# Mutating a minibinder against a MazG domain protein

The target is the MazG nucleotide pyrophosphohydrolase domain-containing protein from Agrobacterium vitis.

Target sequence: MVKISEDDTVPSIQAKIVDFCRGFEFDADIASRFLELQSEVGELAKEALRRTDYGKRRFSPSVEWENELGDILFSLVCLANQSATDLASALSNALEKYEDRWEKKGSISSDSD

Starting binder: GLEETVERLAEQLSEVYSLPMTQEDQIELAKIQYKFAESLRDSLGDDYKIMLRKSIFSDEDREKLMQIIRDYIEDLENLYLKIKNN

Here is the predicted structure of the unmutated complex.
Amino acid sequence: MVKISEDDTVPSIQAKIVDFCRGFEFDADIASRFLELQSEVGELAKEALRRTDYGKRRFSPSVEWENELGDILFSLVCLANQSATDLASALSNALEKYEDRWEKKGSISSDSD
Amino acid sequence: GLEETVERLAEQLSEVYSLPMTQEDQIELAKIQYKFAESLRDSLGDDYKIMLRKSIFSDEDREKLMQIIRDYIEDLENLYLKIKNN
Repeated sequence: MVKISEDDTVPSIQAKIVDFCRGFEFDADIASRFLELQSEVGELAKEALRRTDYGKRRFSPSVEWENELGDILFSLVCLANQSATDLASALSNALEKYEDRWEKKGSISSDSD
Repeated sequence: GLEETVERLAEQLSEVYSLPMTQEDQIELAKIQYKFAESLRDSLGDDYKIMLRKSIFSDEDREKLMQIIRDYIEDLENLYLKIKNN
């Protein structure tokens, strides 16, 4: 049984999911995995609608919301593994990109000096 | 085939996301996304996620999948046109 714990890192989670997918022969191509991820997003969207009464109420999470986030994470990790993508590096690059945009905005303000 | 159809879906999703959306538009998008998941379950059965994770489809199930993807693309295209024309 594969368990994820607080001691796991992003790389160790990716490695555990490789082993899990190998054991169940989850070896579909990128197109099929993208469709599976889209279905998980659809189920999350249902919970978002349910938990806000279709935009009428403040969001509150549920067990099903948590379960769908888990399903989405699994699908995302499978996609990353199938494409040999290091998620820790990919996330670091995204954060650096976001920081660059913030620094440029701040630099523009500082240039008024 | 399937790869081409998935590429069309990805393109249509990208186009919808490029538009400014009201809360009502966002709710409609969420409904479309859920309908896709619901259609997969209703047409292919509860095992559809396993079918996708293994790429194992009978010819009949593959045709059902293709039609469900085309329906998803059509729903997204209709939402795109609704938002763009407002």

All structures here are predicted, and every effect on binding is computed from them rather than measured.

## I69V

With I69V in place, the binder is predicted to outperform the starting design. Position 69, on helix 4, rests against target L35 before and after. Valine keeps the branched, hydrophobic character with one carbon fewer and may fit more comfortably, though the contacts do not explain the gain. This mutant becomes the template, the design on which further mutations are made.

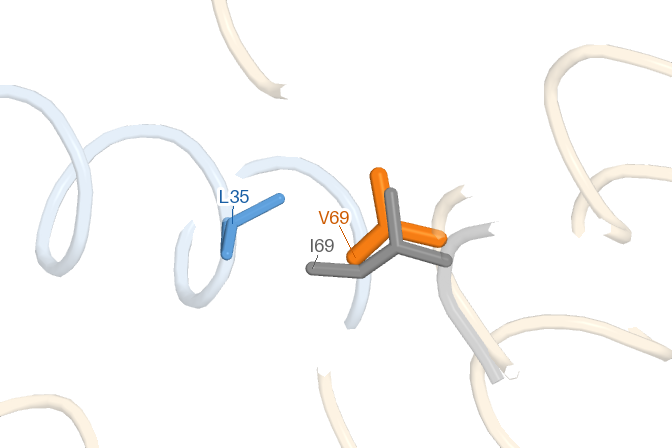
I69V beside target L35, with the old side chain in gray, the new one in orange and the target in blue. Dashes in these pictures mark polar contacts in a single prediction; the description keeps to bonds found in a majority of the models.

## L2K, V6P, K49R and L65F

This mutant looks like a step backward in the predictions. On helix 3, R49 keeps the salt bridges to target E40 and E43 and adds E68 and D71, while F65 on helix 4 still meets target L35. On helix 1, however, K2 has no stable partner and P6 loses target F34. Binder Q23 also loses its hydrogen bond to the target G55 backbone. Proline may distort helix 1, but no single mutation can be blamed, and none is kept.

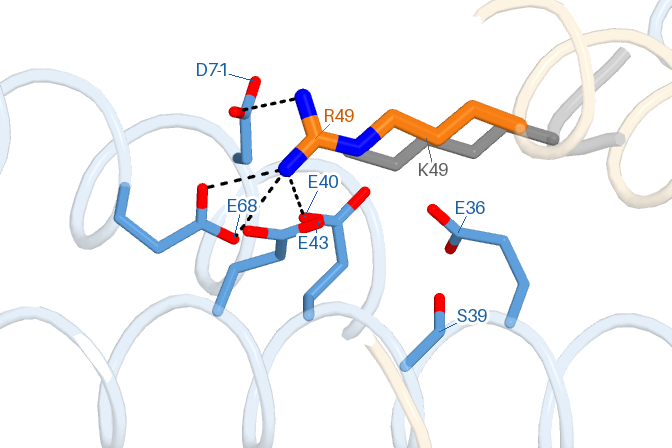
K49R among target E36, S39, E40, E43, E68 and D71.

## E38N

Once E38N is made, binding is expected to stay level with the template. Neither side chain at this helix 2 position holds a lasting contact with the target, which probably makes the charge dispensable. Binder R53 now lies near the like-charged target R33, at no evident cost. The template keeps E38.

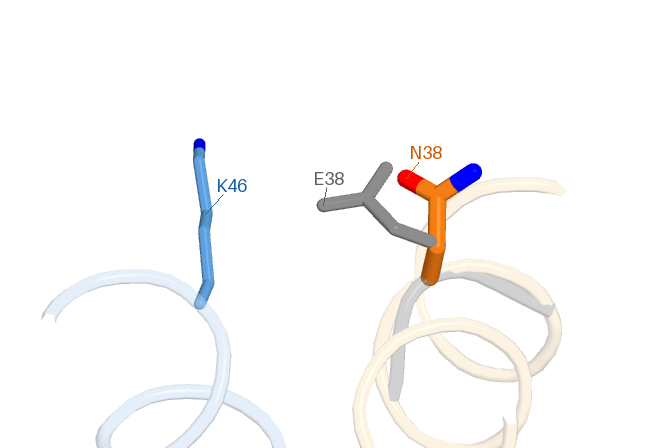
E38N with target K46.

## R41H

There is reason to expect that R41H makes binding neither stronger nor weaker. Arginine on helix 2 forms a salt bridge with target E43, which the shorter, mostly neutral histidine gives up, while binder L2 settles against target L35. The bridge seems to contribute little, but R41 stays, since a tie does not replace the template.

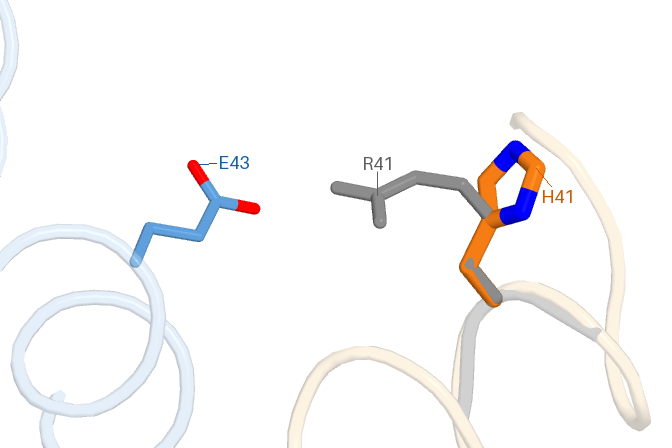
R41H with target E43.

## E3D

In the E3D mutant, predicted recognition of the target is intact. This helix 1 residue sits near the negative charge of target D29 in both forms. Shortening the side chain preserves its charge, so any repulsion probably persists. The template keeps E3.

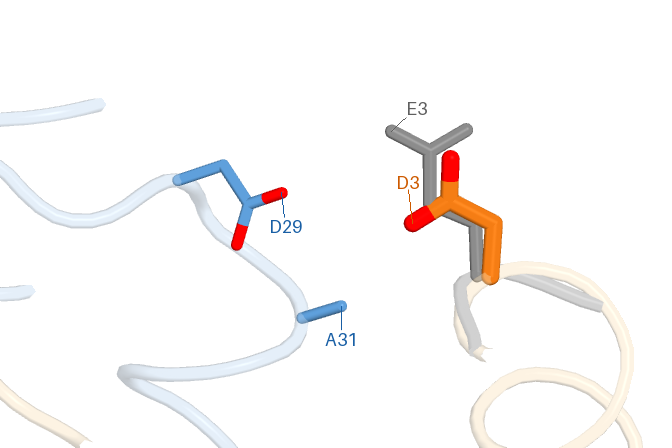
E3D with target D29 and A31.

## L2A, V6R, L13Q and Y72N

With these mutations in place, the binder is predicted to fall far below the template. On helix 1, V6 had nestled against target A31, F34 and L35, and L13 against F34. Now A2, R6 and Q13 all lack stable contacts, and the unchanged L9 lets go of target F34 too. On helix 4, N72 retains the hydrogen bond to target Q38.

Burying charged or polar groups against a hydrophobic patch is costly, which plausibly explains the loss, although the mutations are not tested separately. All are dropped.

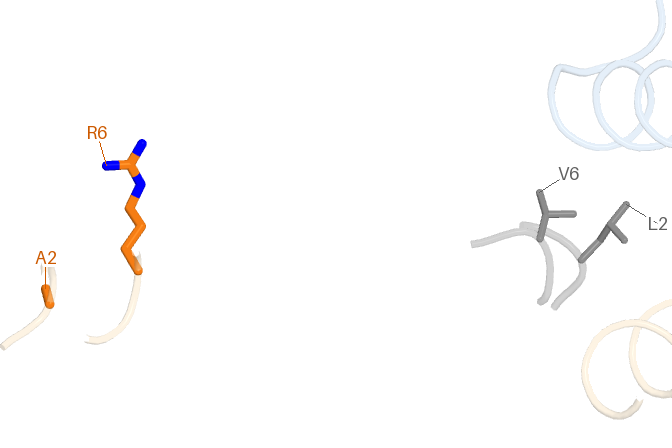
V6R and L2A, with the old binder overlaid on the new pose.

## F36I

Honestly, the modelled F36I mutant looks like a setback. The phenylalanine on helix 2 lies across target Q38 and S39, whereas isoleucine only grazes Q38. It probably lacks the ring's reach and broad face, and a new contact between binder L52 and target S32 does not make up the difference. F36 stays.

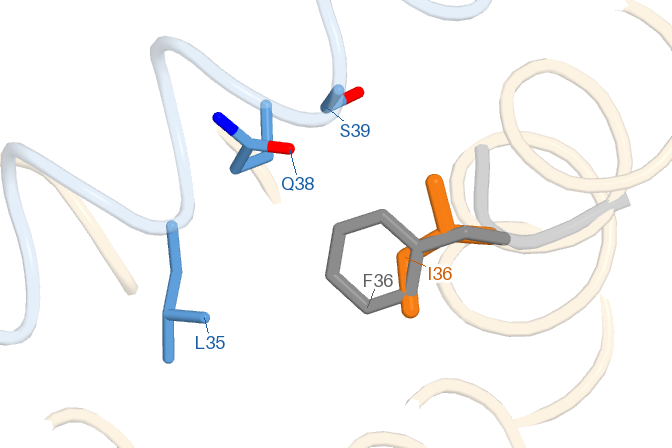
F36I with target L35, Q38 and S39.

## L2V

With L2V, binding is expected to remain about where it is. Leucine at the start of helix 1 skims target S32 and L35, and valine skims A31 instead. Trading such marginal contacts appears to matter little, and the template keeps L2.

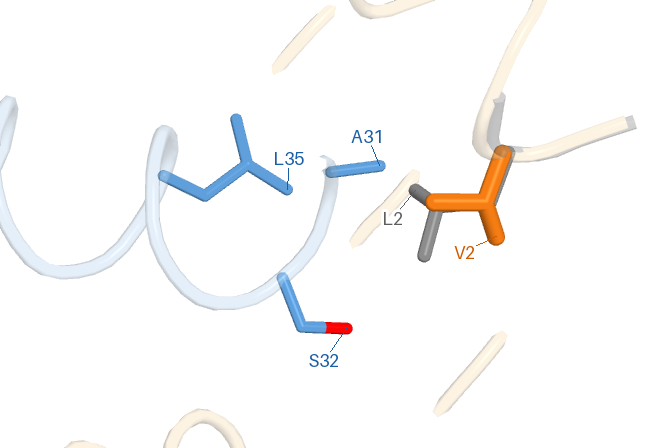
L2V with target A31, S32 and L35.

## A37P

There is reason to expect that A37P makes binding stronger. Alanine on helix 2 sits against target S39 and G42, and proline extends that contact to E43. Glycine has no side chain, so the compact ring may fill the space over target G42. Binder F36 also reaches target L35.

Some polar links disappear: the hydrogen bonds from binder Y48 to target E43 and binder Y72 to target Q38, and the salt bridge from binder K49 to target E43. Closer fit seems to outweigh these losses and proline's usual strain on a helix. A37P joins the template.

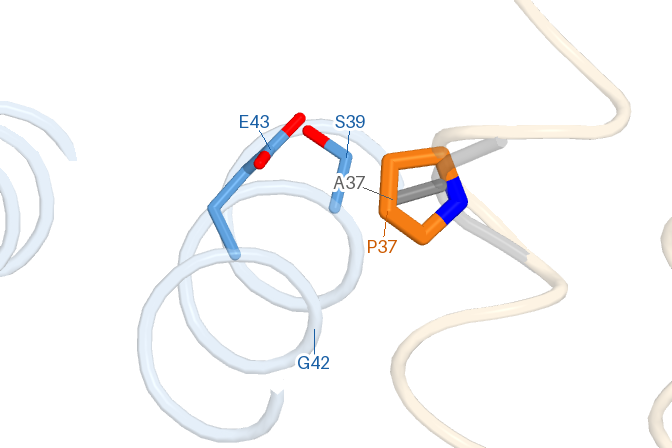
A37P with target S39, G42 and E43.

## E15K

In the E15K mutant, computed recognition of the target is essentially unchanged. Neither residue at this helix 1 position engages the target, which probably explains why even a charge reversal is tolerated. It is not carried forward.

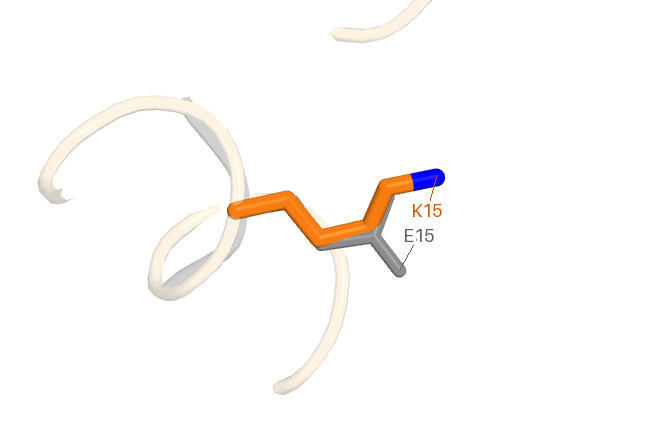
E15K, with no target residue close enough to draw.

## R41F

With R41F in place, the binder is predicted to match the template. The salt bridge to target E43 goes, and phenylalanine finds no lasting contact in its place. Together with R41H, this suggests that an attractive-looking salt bridge can be dispensable. R41 again remains.

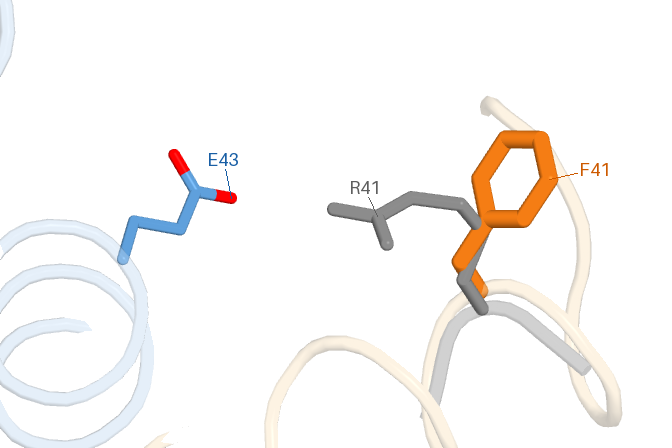
R41F with target E43.

## A10L

The A10L mutant looks like a wash in the predictions. Both side chains on helix 1 touch target F34, and binder Y72 regains its hydrogen bond to target Q38. There seems to be room for a larger hydrophobic residue but no reward for it, so A10 stays.

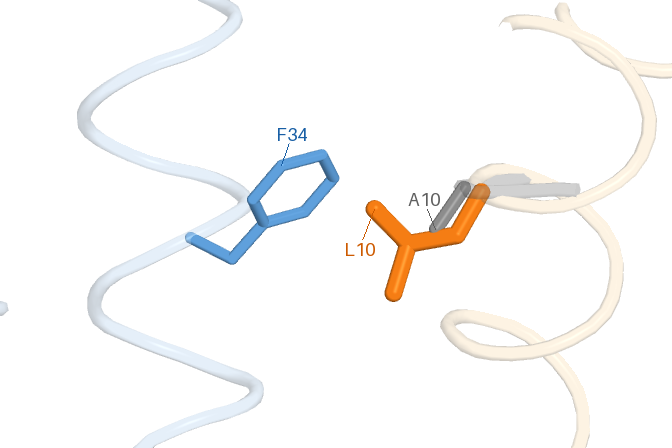
A10L with target F34.

## Q33M

Once Q33M is introduced, binding is expected to hold level. Glutamine on helix 2 brushes target V41, G42 and A45, while methionine makes firmer contact with V41. The hydrophobic pairing is chemically sensible but apparently adds too little to matter. The template keeps Q33.

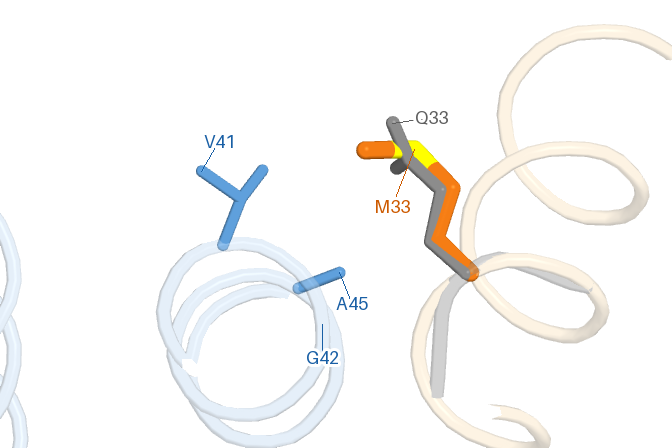
Q33M with target V41, G42 and A45.

## Y34R, M66K, E77Y and K82I

There is reason to expect that these mutations together strengthen binding. On helix 2, Y34 had lain against target G42, E43 and K46, hydrogen bonding to K46. R34 instead runs along target K46 and L49 and hydrogen bonds to target Y54, despite bringing its positive charge close to K46. Binder I27 loses touch with target L49.

Positions 66, 77 and 82, on helix 4, have no stable target contacts before or after. Y34R is thus the visible change at the interface, but the others could act through the binder's fold, so the credit belongs to the set. All four enter the template.

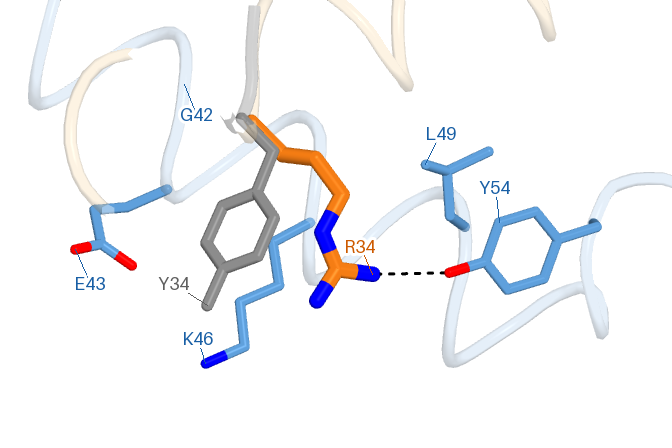
Y34R with target G42, E43, K46, L49 and Y54.

## R53L

In the R53L mutant, predicted recognition of the target is far poorer. R53 on helix 3 forms salt bridges with target E36 and E40, leans on F26, and makes backbone-to-backbone hydrogen bonds with D27 and A28. With leucine, the binder cannot be placed reliably, so there are no new contacts to interpret. Losing the long, positive side chain probably removes an anchor in this acidic patch. R53 stays.

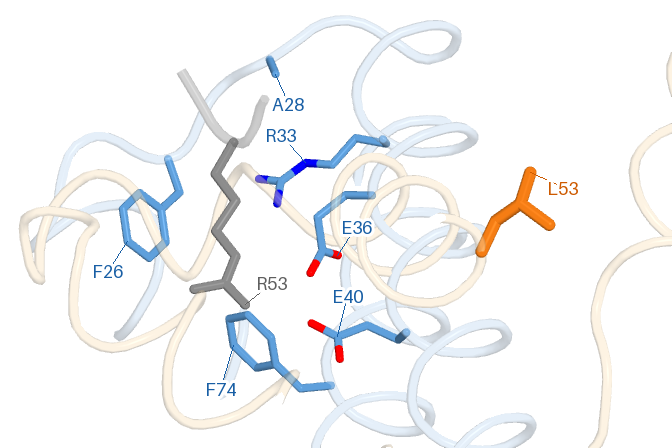
R53L overlaid on the template's pose, with target F26, A28, R33, E36, E40 and F74.

## V69I

With V69I restoring the original residue, the binder is predicted to underperform the template by a wide margin. Valine touches target L35, but isoleucine now does not. Distant contacts vanish too: binder A10, Q23 and I27 part from target F34, G55 and Y54, respectively. Isoleucine did reach L35 in the starting design, so the intervening mutations may have left less room for it. V69 is retained.

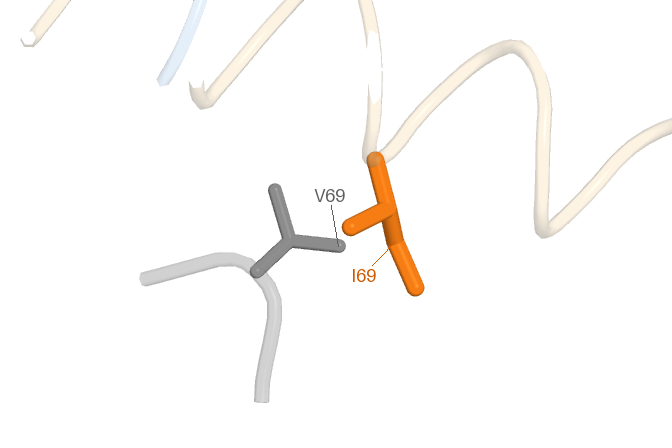
V69I, with the old binder overlaid on the new pose.

## I27R

The modelled I27R mutant looks like a large step backward. Isoleucine on helix 2 rests against target Y54, while the mutant yields no trustworthy binding arrangement. A long, charged side chain may be a poor substitute for a compact hydrophobic one beside that ring. The template keeps I27.

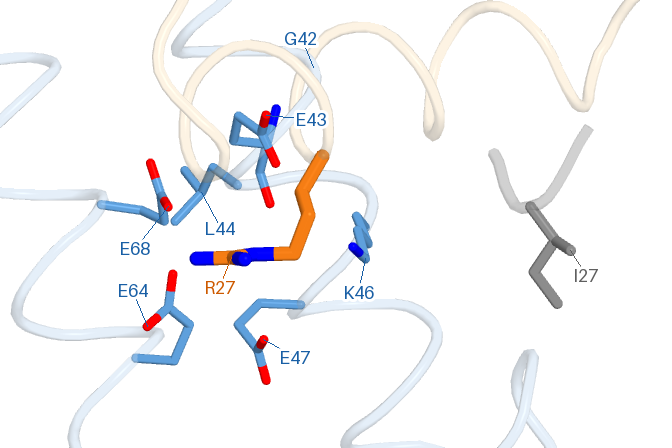
I27R overlaid on the template's pose, with target residues including E43, K46, E47, E64 and E68.

## K54N

Once K54N is made, binding is expected to drop sharply. Lysine on helix 3 lies along target loop residues E25 and F26, and with asparagine the binder's position becomes uncertain. The shorter, polar side chain may be unable to replace lysine's long hydrocarbon stem, though the lost charge could also matter. K54 stays.

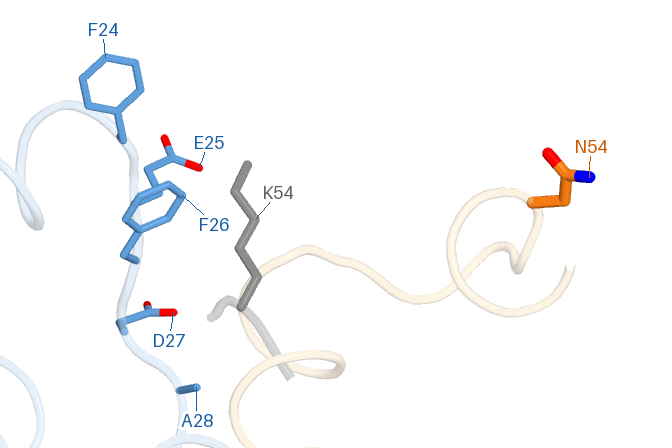
K54N overlaid on the template's pose, with target F24, E25, F26, D27 and A28.

## The final design and what the target wants

The best design carries I69V, A37P, Y34R, M66K, E77Y and K82I. It is predicted to bind far better than the starting design, and its interface is modelled with confidence.

Final binder: GLEETVERLAEQLSEVYSLPMTQEDQIELAKIQRKFPESLRDSLGDDYKIMLRKSIFSDEDREKLKQIVRDYIEDLYNLYLIIKNN

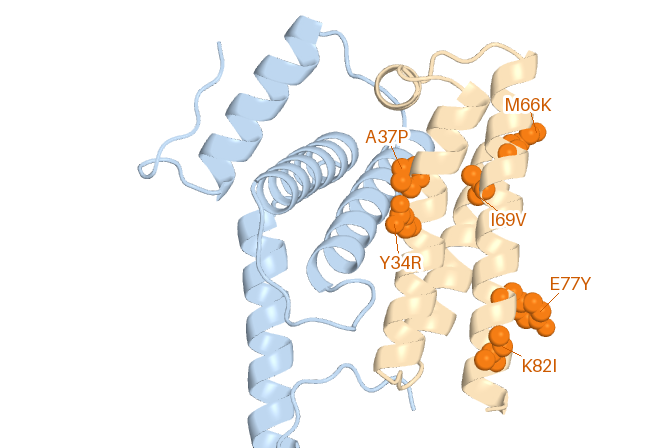
The final complex, with the target in pale blue, the binder in pale orange and side chains that differ from the start as orange spheres.

The predictions favor a hydrophobic face over target F34 and L35, supplied by binder V6, L9, A10, L13, L52, L65 and V69. Size matters at position 69, where valine is preferred to isoleucine, while position 10 accepts alanine or leucine.

On helix 2, they favor hydrophobic I27 against target Y54, aromatic F36 across target Q38 and S39, and compact P37 over target G42. R34, which reaches target Y54, is supported only alongside its companion mutations. On helix 3, they favor long, positive side chains: R53 to pair with target E36 and E40, and K54 to lie along the target loop at E25 and F26.

Binder positions 2, 3, 15, 33, 38 and 41 tolerate the substitutions tried without benefiting from them. The predictions argue against shortening F36, R53 or K54 and against arginine at position 27. Less directly, since the evidence comes from combined mutations, they also discourage proline, polar or charged residues on the hydrophobic face of helix 1.